The target was a DUF3887 domain-containing protein from Sphingobacteriaceae. Its binding site combined a group of helices with a neighboring set of strands, and the starting design was a 69-residue minibinder.

Target sequence: MKNKIYAALCLTTLLFTATSCNVNSSYINREEDKKDAEKVADQFYELLQKKDFQKVDPLLSTKFKAATSAEKLNDYLNGALNKLGEIKSEKLDHWESKVVKGTNPSANYVLYYVVERTKYQSKETVTLTAENDQIKIQGYNVNSDGLLLDK

Starting binder: EEEEEEFEELFKRMVEAAKKGEEFEVKPNDKRIYFSYLAPFDDDDDDDFIYKAYKKEFFKAVKKLKKKQ

The predicted pose of the binder on its target:
């Protein structure tokens, strides 16, 4: 009987210590964290520049794909191509990042690009998140004066 | 203050349009801000990092349109 009581107490103690061990550190706007996100965004823009829209899917987060059908994404990318022209180059203008390390890890990135295209310049935003320890694209936005032409 | 509340409501309308994959237009300058693939996040969670960053950039863009002269 004595050993059963000690085993129960040890299990209870372990549960208390486990629930009290939340340790997290936040890192804001670090260059090294930005560089990690840039690698994924660079692959994304390479695929867009090559018009390999079907190959974008592995770069997208689960949440992105749940909110946006493959058909809708393809229509958006083709719409931008038709209205604004082919991508010639992209330049990171500014960025924000927040990385949390510890027992409740997370990472979120927002990259703001100026994109030169054959018809119009665009300002584009790529948002990224860590999903299963991989950085994935969670949002993409395109804004340009060239979008006013179909009013 | 009152301007901030107006921009907040406009941003929420843009988020709803983006969830539907719809274009969003900002007046009065007849310019459009396309927002097609907004990441899913809690609309009521102002602490969401991506949501806050989008909102800040949106406010900058709209203010720039109103100050255009």
């Amino acid at each position: 009987m004595k050993n059963k009581i000690y085993a129960a107490l040890c299990l209870t103690t372990l549960l208390f210590t486990a629930t009290s061990c939340n340790v997290n550190s936040s890192y804001i706007n670090r260059e090294e964290d930005k560089k990690d996100a840039e690698k994924v965004a660079d692959q994304f823009y390479e695929l867009l520049q090559k018009k390999d829209f079907q190959k974008v899917d592995p770069l997208l987060s689960t949440k992105f794909k749940a909110a946006t059908s493959a058909e809708k994404l393809n229509d958006y990318l083709n719409g931008a191509l038709n209205k604004l022209g082919e991508i010639k180059s992209e330049k990171l203008d500014h960025w924000e990042s927040k990385v949390v390390k510890g027992t409740n890890p997370s990472a979120n990135y927002v990259l703001y690009y100026v994109v030169e295209r054959t018809k119009y310049q665009s300002k584009e935003t790529v948002t990224l998140t860590a999903e299963n320890d991989q950085i994935k694209i969670q949002g993409y936005n395109v804004n340009s004066d060239g979008l006013l032409l179909d009013k | 203050e009152e301007e901030e509340e107006e921009f907040e409501e406009l941003f929420k309308r843009m988020v709803e349009a983006a969830k539907k994959g719809e274009e969003f237009e900002v007046k009065p300058n007849d310019k459009r801000i396309y927002f097609s693939y907004l990441a899913p996040f809690d609309d009521d969670d102002d602490d969401d990092f991506i949501y806050k960053a989008y909102k800040k950039e949106f406010f900058k863009a709209v203010k720039k349109l109103k100050k255009k002269q």

The binder's second strand lay against target Y76, K83, L147 and L148, and the loop after it met target K63, F64 and A67. Its second helix crossed the target's strands around E96, V110, Y112 and T127. Every structure and binding effect described here was computed, not measured. Edits always refer to the binder, and each variant was built on the incumbent, the best design up to that point.

## Variant 1

The variant carrying D30I, Y37E, A39S and P40D was predicted to bind less tightly than the starting design, which remained the incumbent. It could not be placed reliably on the target. Of the original residues, only loop P40 had made substantial contact, against target K63, F64 and A67. A charged aspartate may have suited that partly nonpolar patch poorly, although the edits could not be separated.

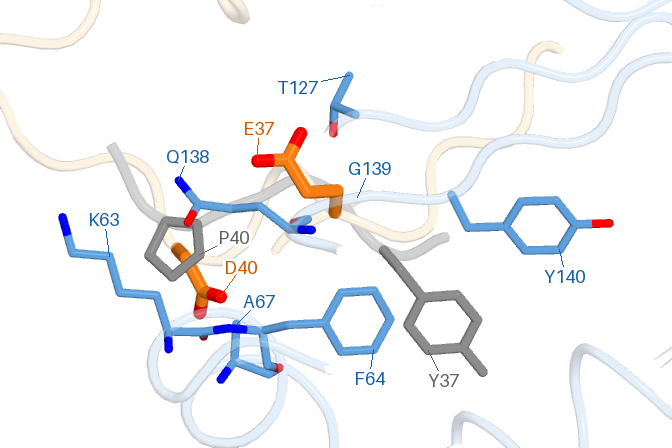
Y37E and P40D overlaid on the earlier pose near target K63, F64 and Y140, with old side chains gray, new ones orange and target residues blue. Throughout, dashed lines are the polar contacts of just the one model drawn; some don't hold up in repeat predictions, and the text doesn't count them.

## Variant 2

Against the target, the I33E, Y34V and S36Y variant performed better than the incumbent in the prediction, and replaced it. All three edits lay in the second strand. E33 formed a hydrogen bond to target N143, which isoleucine's side chain could not offer. Y36 kept the packing against target Y76 and added a backbone hydrogen bond to it. These gains plausibly outweighed V34 giving up tyrosine's bond to target K83 and its contact with L147.

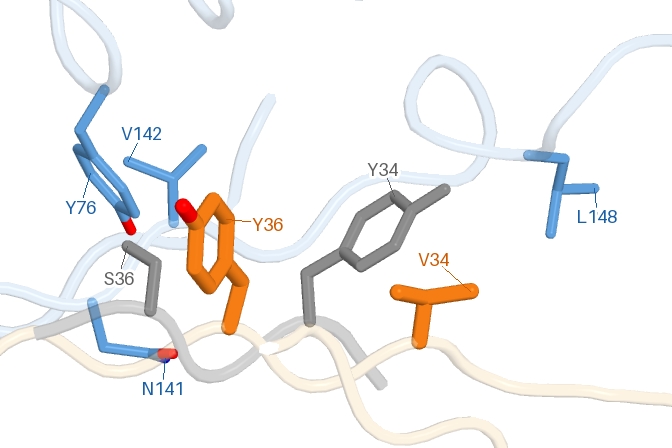
S36Y and Y34V near target Y76, V142 and L148, with the old binder overlaid on the new pose.

## Variant 3

Predicted binding after Y37G, D42E and I50S was far worse than the incumbent's, and no dependable pose emerged. Previously, strand residue Y37 had rested on target N141, loop D42 had paired with the charge of target K63, and helix I50 had lain against target N108, T127 and Q138. Three parts of the interface changed at once, so no single edit could be blamed.

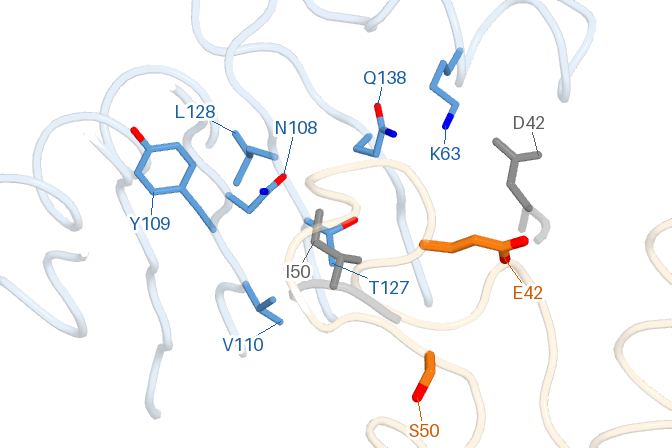
I50S and D42E overlaid on the earlier pose, near target K63, N108, T127 and Q138.

## Variant 4

The E33K and E57D substitutions reduced predicted affinity and left the binder's placement uncertain. E33K reversed the charge of the strand residue bonded to target N143, while E57D shortened a helix side chain that had leaned on target Y112. Either could have disturbed its contact.

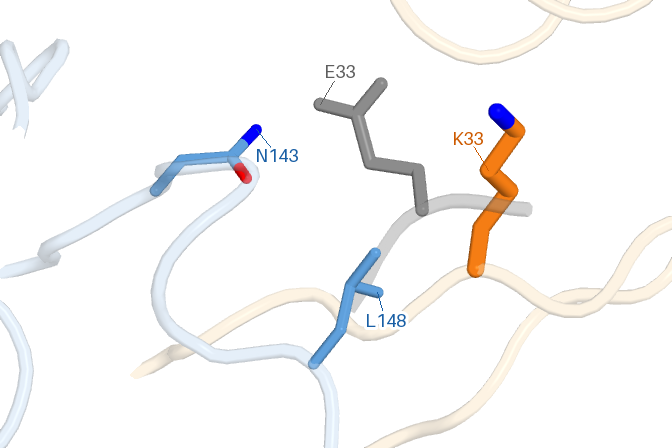
E33K overlaid on the earlier pose beside target N143 and L148.

## Variant 5

The variant with R32W, Y36H, L38N and E57Y was predicted to bind far less tightly than the incumbent, without a trustworthy pose. Strand residue L38 had sat among target F64, T68, L73 and Y76, a largely hydrophobic pocket, making polar asparagine a reasonable suspect. However, the other edits also replaced interface residues: R32 had touched target L148, Y36 target Y76, and E57 target Y112.

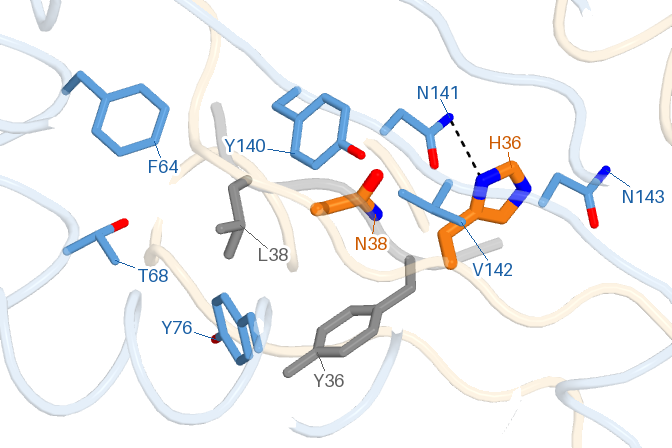
L38N and Y36H with target F64, T68, Y76 and Y140.

## Variant 6

The E23I and A53S variant outperformed the incumbent in the prediction and was carried forward. In the second helix, S53 preserved alanine's contact with target V110 and added hydrogen bonds to target E96 and Y112, apparently by supplying a hydroxyl with little extra bulk. Loop E23 had only grazed target L149, whereas I23 made a hydrophobic contact with target L148. Binder V34 also gained backbone pairing with target S144. Either edit could have contributed.

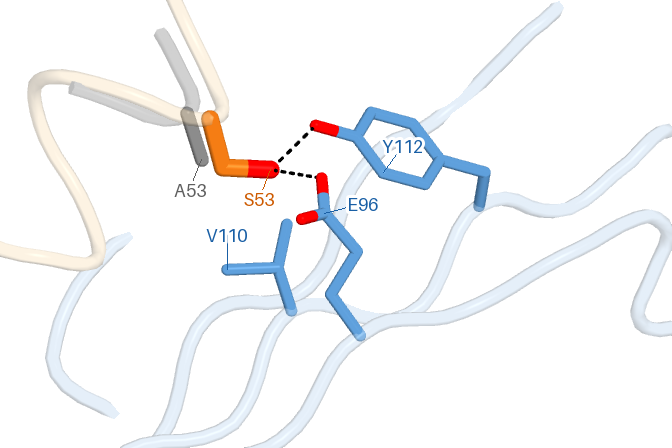
A53S beside target E96, V110 and Y112.

## Variant 7

Modelled binding after G21W, V34S, F49T and I50W was far worse than the incumbent's, and the binder found no convincing position. Loop G21 had scarcely reached target K72, but strand V34 had nestled against target L147 and L148, and helix residues F49 and I50 had covered the surface around target N108 and V110. Lost hydrophobic surface at positions 34 and 49, or crowding by tryptophan, could have been responsible.

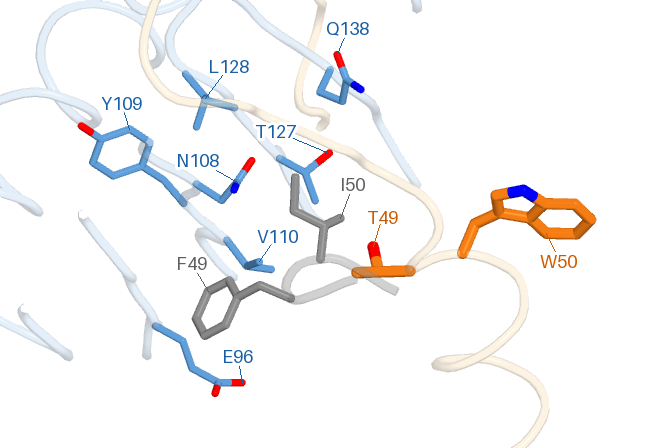
I50W and F49T overlaid on the earlier pose, over target E96, N108, V110 and T127.

## Variant 8

Together, I50T and K66A lowered predicted affinity relative to the incumbent. Both lay in the second helix, where position 66 had no lasting target contact before or after. T50 still met target N108, V110 and T127 but no longer reached Q138. Nearby, binder F49 lost target V110, and binder Y54 moved its hydrogen bond from target T127 to N141. A shift in the helix's seating may have mattered more than the smaller side chain itself.

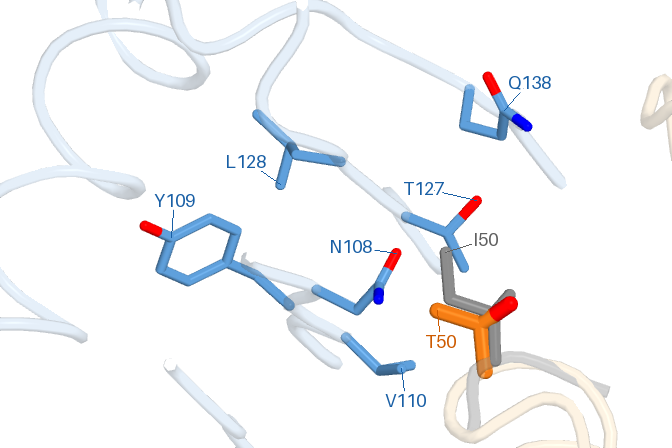
I50T among target N108, V110, T127 and Q138.

## Variant 9

The S53Y and E57D variant was predicted to bind far less tightly than the incumbent, and its pose was unresolved. In the second helix, S53 had fitted closely against target E96, V110 and Y112, while E57 had bonded to target H94. Tyrosine retained a hydroxyl but placed it beyond a large ring that probably did not fit. The shorter reach of D57 may have added to the cost.

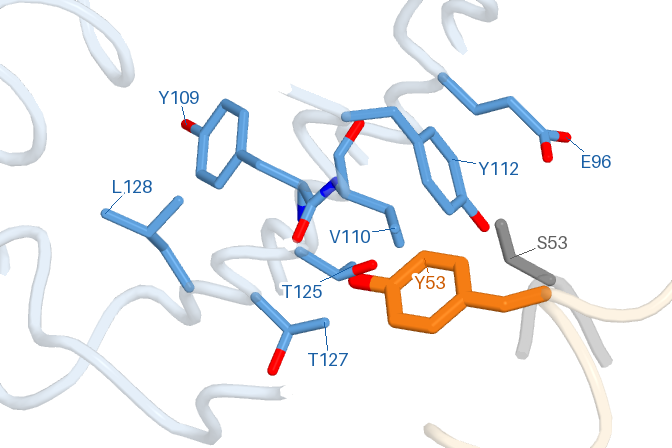
S53Y overlaid on the earlier pose near target E96, V110 and Y112.

## Variant 10

Against the target, the E25P and S53T variant fared far worse than the incumbent in the prediction, with no credible placement. Threonine added only a methyl group to the serine bonded to target E96 and Y112, so that space may have been very tight. Equally, proline removed a backbone hydrogen-bond donor from the first strand, where E25 had touched target L148, and could have distorted the binder.

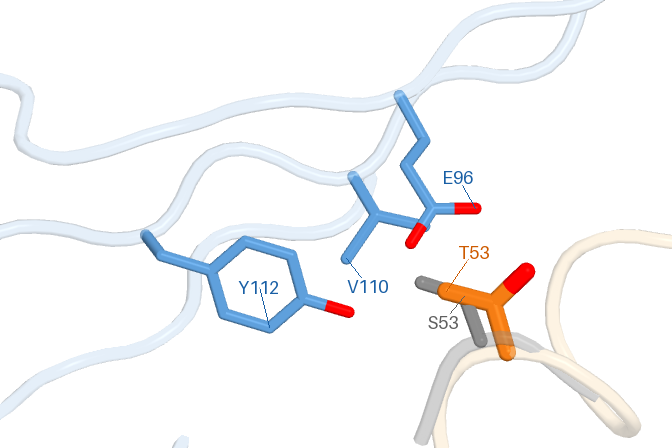
S53T beside target E96, V110 and Y112.

## Variant 11

Computed binding after L38I and E57D was worse than the incumbent's. Strand residue I38 kept its backbone pairing with target Y140 and now packed against that residue, but lost leucine's contacts with target F64 and K72. Helix D57 retained both of glutamate's partners, target H94 and Y112. Elsewhere, binder V34 lost its pairing with target S144. The contacts suggested that isoleucine's earlier branching suited the pocket less well, though E57D could not be cleared.

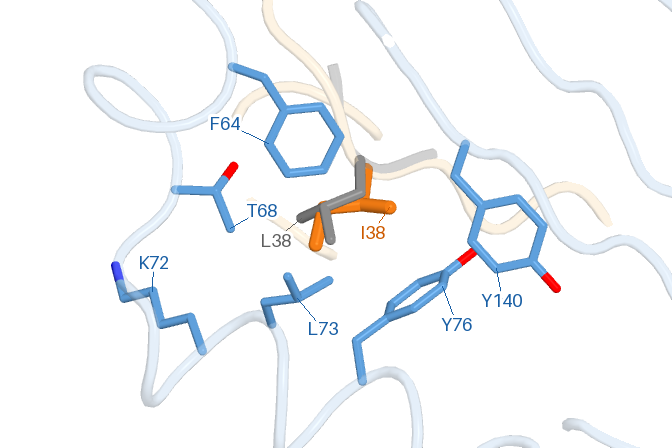
L38I among target F64, T68, L73, Y76 and Y140.

## Variant 12

The P28V, D42E, D48S and K63R substitutions enhanced predicted affinity and became part of the incumbent. Binder positions 28 in the first strand, 48 in the loop and 63 in the second helix made no sustained target contact, and loop position 42 only brushed the target's K63 as either acid. Binder V34 gained a backbone bond to target N143, while other contacts nearby lapsed. The contacts did not explain the gain.

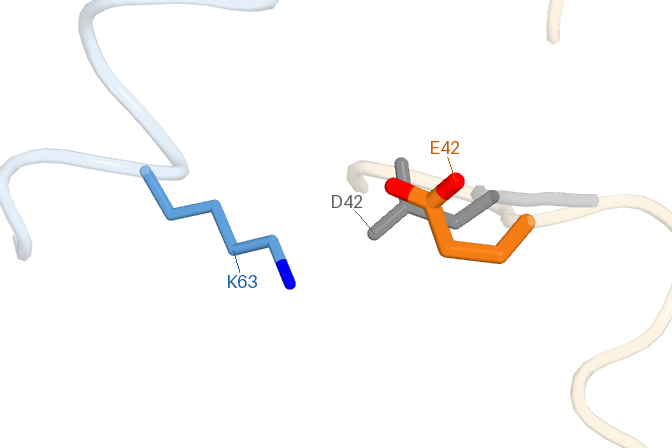
D42E near target K63.

## Variant 13

The M14F and Y37G variant was predicted to bind more tightly than the incumbent, and succeeded it. Strand Y37 had lain on target N141, while M14 in the first helix had stayed clear of the target. Now F14 took over that packing and G37 made a backbone hydrogen bond to N141. Binder K20 and I23 also reached target K72 and K83, respectively. Glycine had appeared in variant 3 without F14, so the edits may have cooperated, one ring filling space vacated by the other.

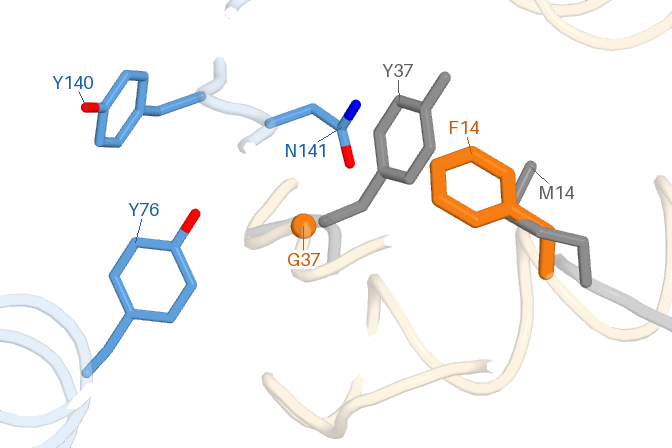
Y37G and M14F near target Y76, Y140 and N141.

## Variant 14

The A39L and Y54S variant performed far worse than the incumbent in the prediction and could not be positioned with confidence. Loop A39 had lightly touched target Q138 and G139, while helix Y54 had spread across target T125, T127 and N141. The edits added bulk at one position and left a small polar group at the other, and this comparison alone could not separate their effects.

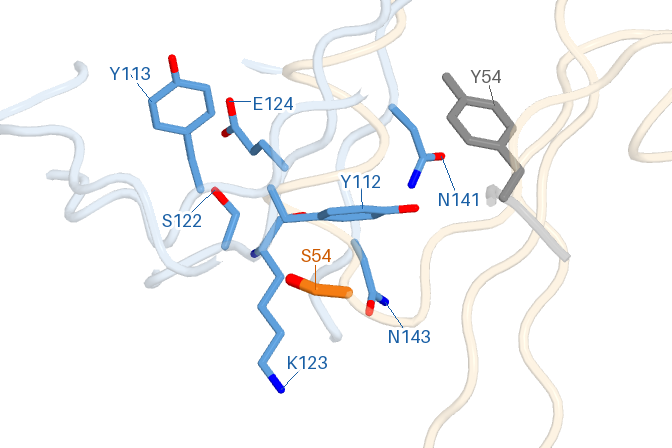
Y54S overlaid on the earlier pose near target Y112, K123 and N141.

## Variant 15

Predicted binding after E25M and E42L fell below the incumbent's. In the first strand, M25 simply maintained the contact with target L148. Loop E42 had by then formed a salt bridge with target K63, which uncharged leucine could not replace. Binder E33 and V34 also lost their hydrogen bonds to target N143. These losses plausibly outweighed a new salt bridge between binder R32 and target D145.

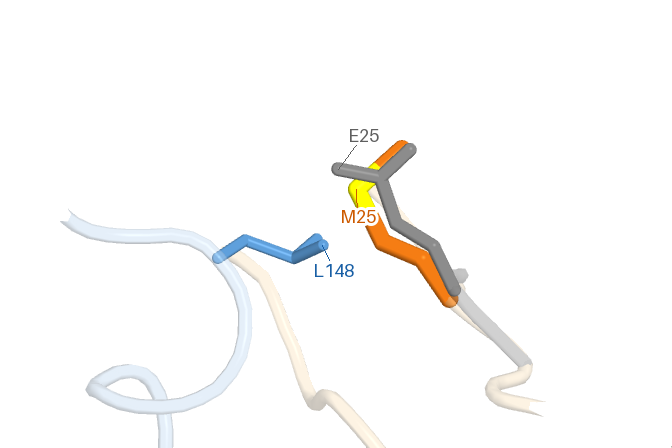
E25M beside target L148.

## Variant 16

The K20L, E33S, P40S and I50V substitutions sharply reduced predicted affinity. Helix residues L20 and V50 and strand residue S33 kept their predecessors' partners: target K72 for L20, N108, V110 and T127 for V50, and N143 for S33. Loop S40 gained backbone pairing with target Q138 but lost proline's contact with F64, and binder G37 lost its bond to target N141. Removing proline may have loosened the loop, but the contacts hardly accounted for so large a drop.

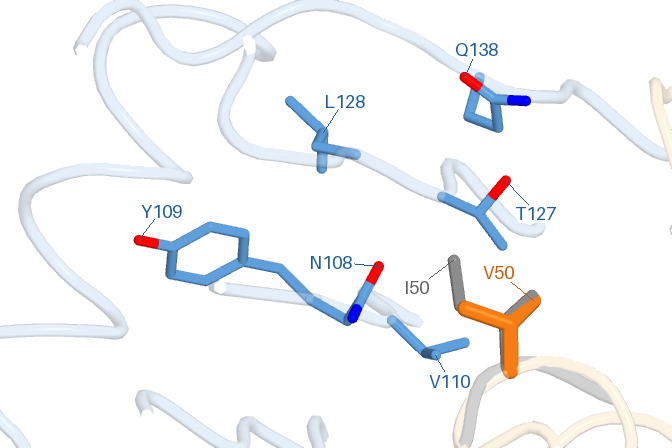
I50V among target N108, V110 and T127.

## Variant 17

The A39L and Y54V variant was predicted to bind more tightly than the incumbent, and took its place. Loop L39 settled against target G139 and Y140, which alanine had been too short to cover. Helix V54 only skimmed target V110, Y112 and T127, and binder E42 lost its salt bridge to target K63.

This design differed from variant 14 only at position 54, so valine was clearly favored over serine alongside L39. With so little direct contact, its nonpolar bulk may have supported the binder's own packing.

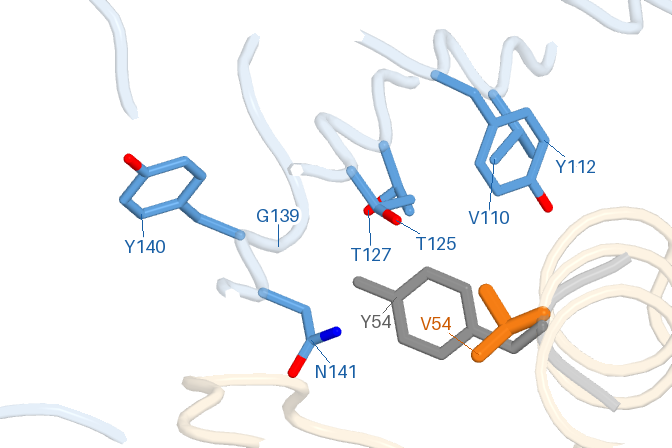
Y54V near target V110, Y112, T125 and T127.

## Variant 18

Against the target, the F14S and E42W variant did far worse than the incumbent in the prediction. Neither new side chain held a contact: S14 in the first helix gave up target N141, and loop W42 gave up target K63. Binder K20, I23 and Y36 also lost target K72, K83 and G79, respectively. That wider retreat was consistent with F14 bracing this side of the interface, although E42W may have shared the blame.

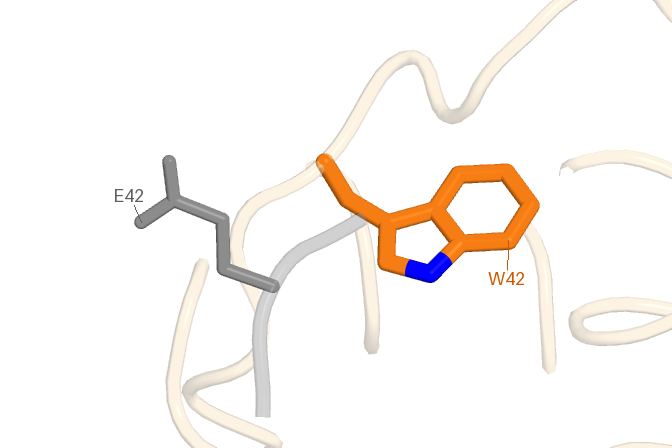
E42W, with the old binder overlaid on the new pose and no target residue close enough to draw.

## Variant 19

Predicted binding after D30G and I50S was on par with that of the incumbent, which was retained. Loop position 30 stayed off the target. Helix S50 kept only glancing contact where isoleucine had packed against target N108, V110 and T127, and binder P40 lost target K63 and F64. Isoleucine therefore seemed dispensable in this background, unless D30G compensated. Since all of variant 3's edits were now present, its result probably depended on their context.

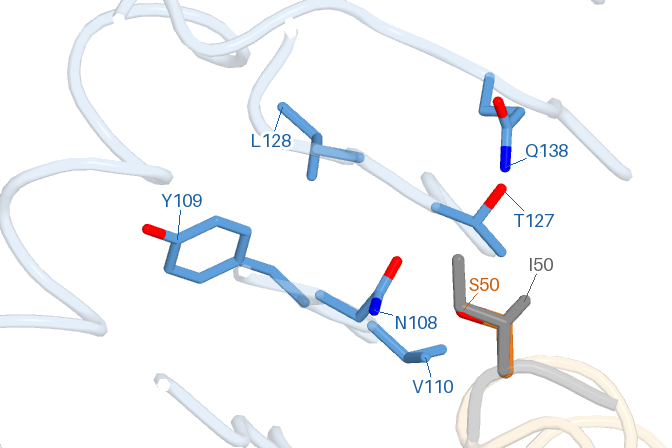
I50S near target N108, V110, T127 and Q138.

## The final design and the target's preferences

The best design was variant 17, which combined the edits of variants 2, 6, 12, 13 and 17. It was predicted to bind far better than the starting design, with a confidently modelled interface.

Final binder: EEEEEEFEELFKRFVEAAKKGEIFEVKVNDKREVFYGLLPFEDDDDDSFIYKSVKKEFFKAVRKLKKKQ

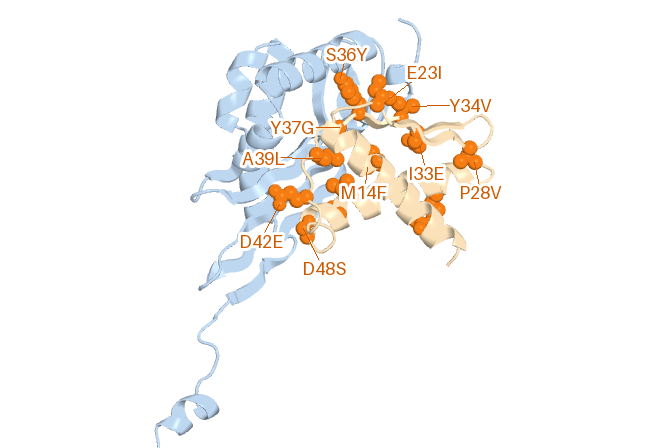
The final complex, with the target pale blue, the binder pale orange and side chains that differ from the start as orange spheres.

Because edits always came in groups, most positional preferences remained inferences. The predictions favored a binder strand that paired its backbone with target Y140, V142 and S144. Along it, they favored a hydrogen-bonding glutamate at binder position 33, valine at 34 against target L147 and L148, tyrosine at 36 on target Y76, and leucine at 38 in the pocket by target F64 and L73. Glycine at 37 did well together with phenylalanine at 14. In the binder's loops, the preferred residues were hydrophobic at 23 and 39, proline at 40, and acidic at 42 near target K63.

On the binder's second helix, the predictions favored phenylalanine at 49, a small hydroxyl at 53 for target E96 and Y112, and glutamate at 57 for target H94. Position 50 gave mixed results, with isoleucine never bettered but serine tolerated once. The clearest thing to avoid was serine in place of valine at 54 alongside L39. Less directly, the predictions argued against enlarging S53, shortening E57, replacing L38 or P40, putting hydrophobic residues at 42, and trading F14 or F49 for small polar side chains.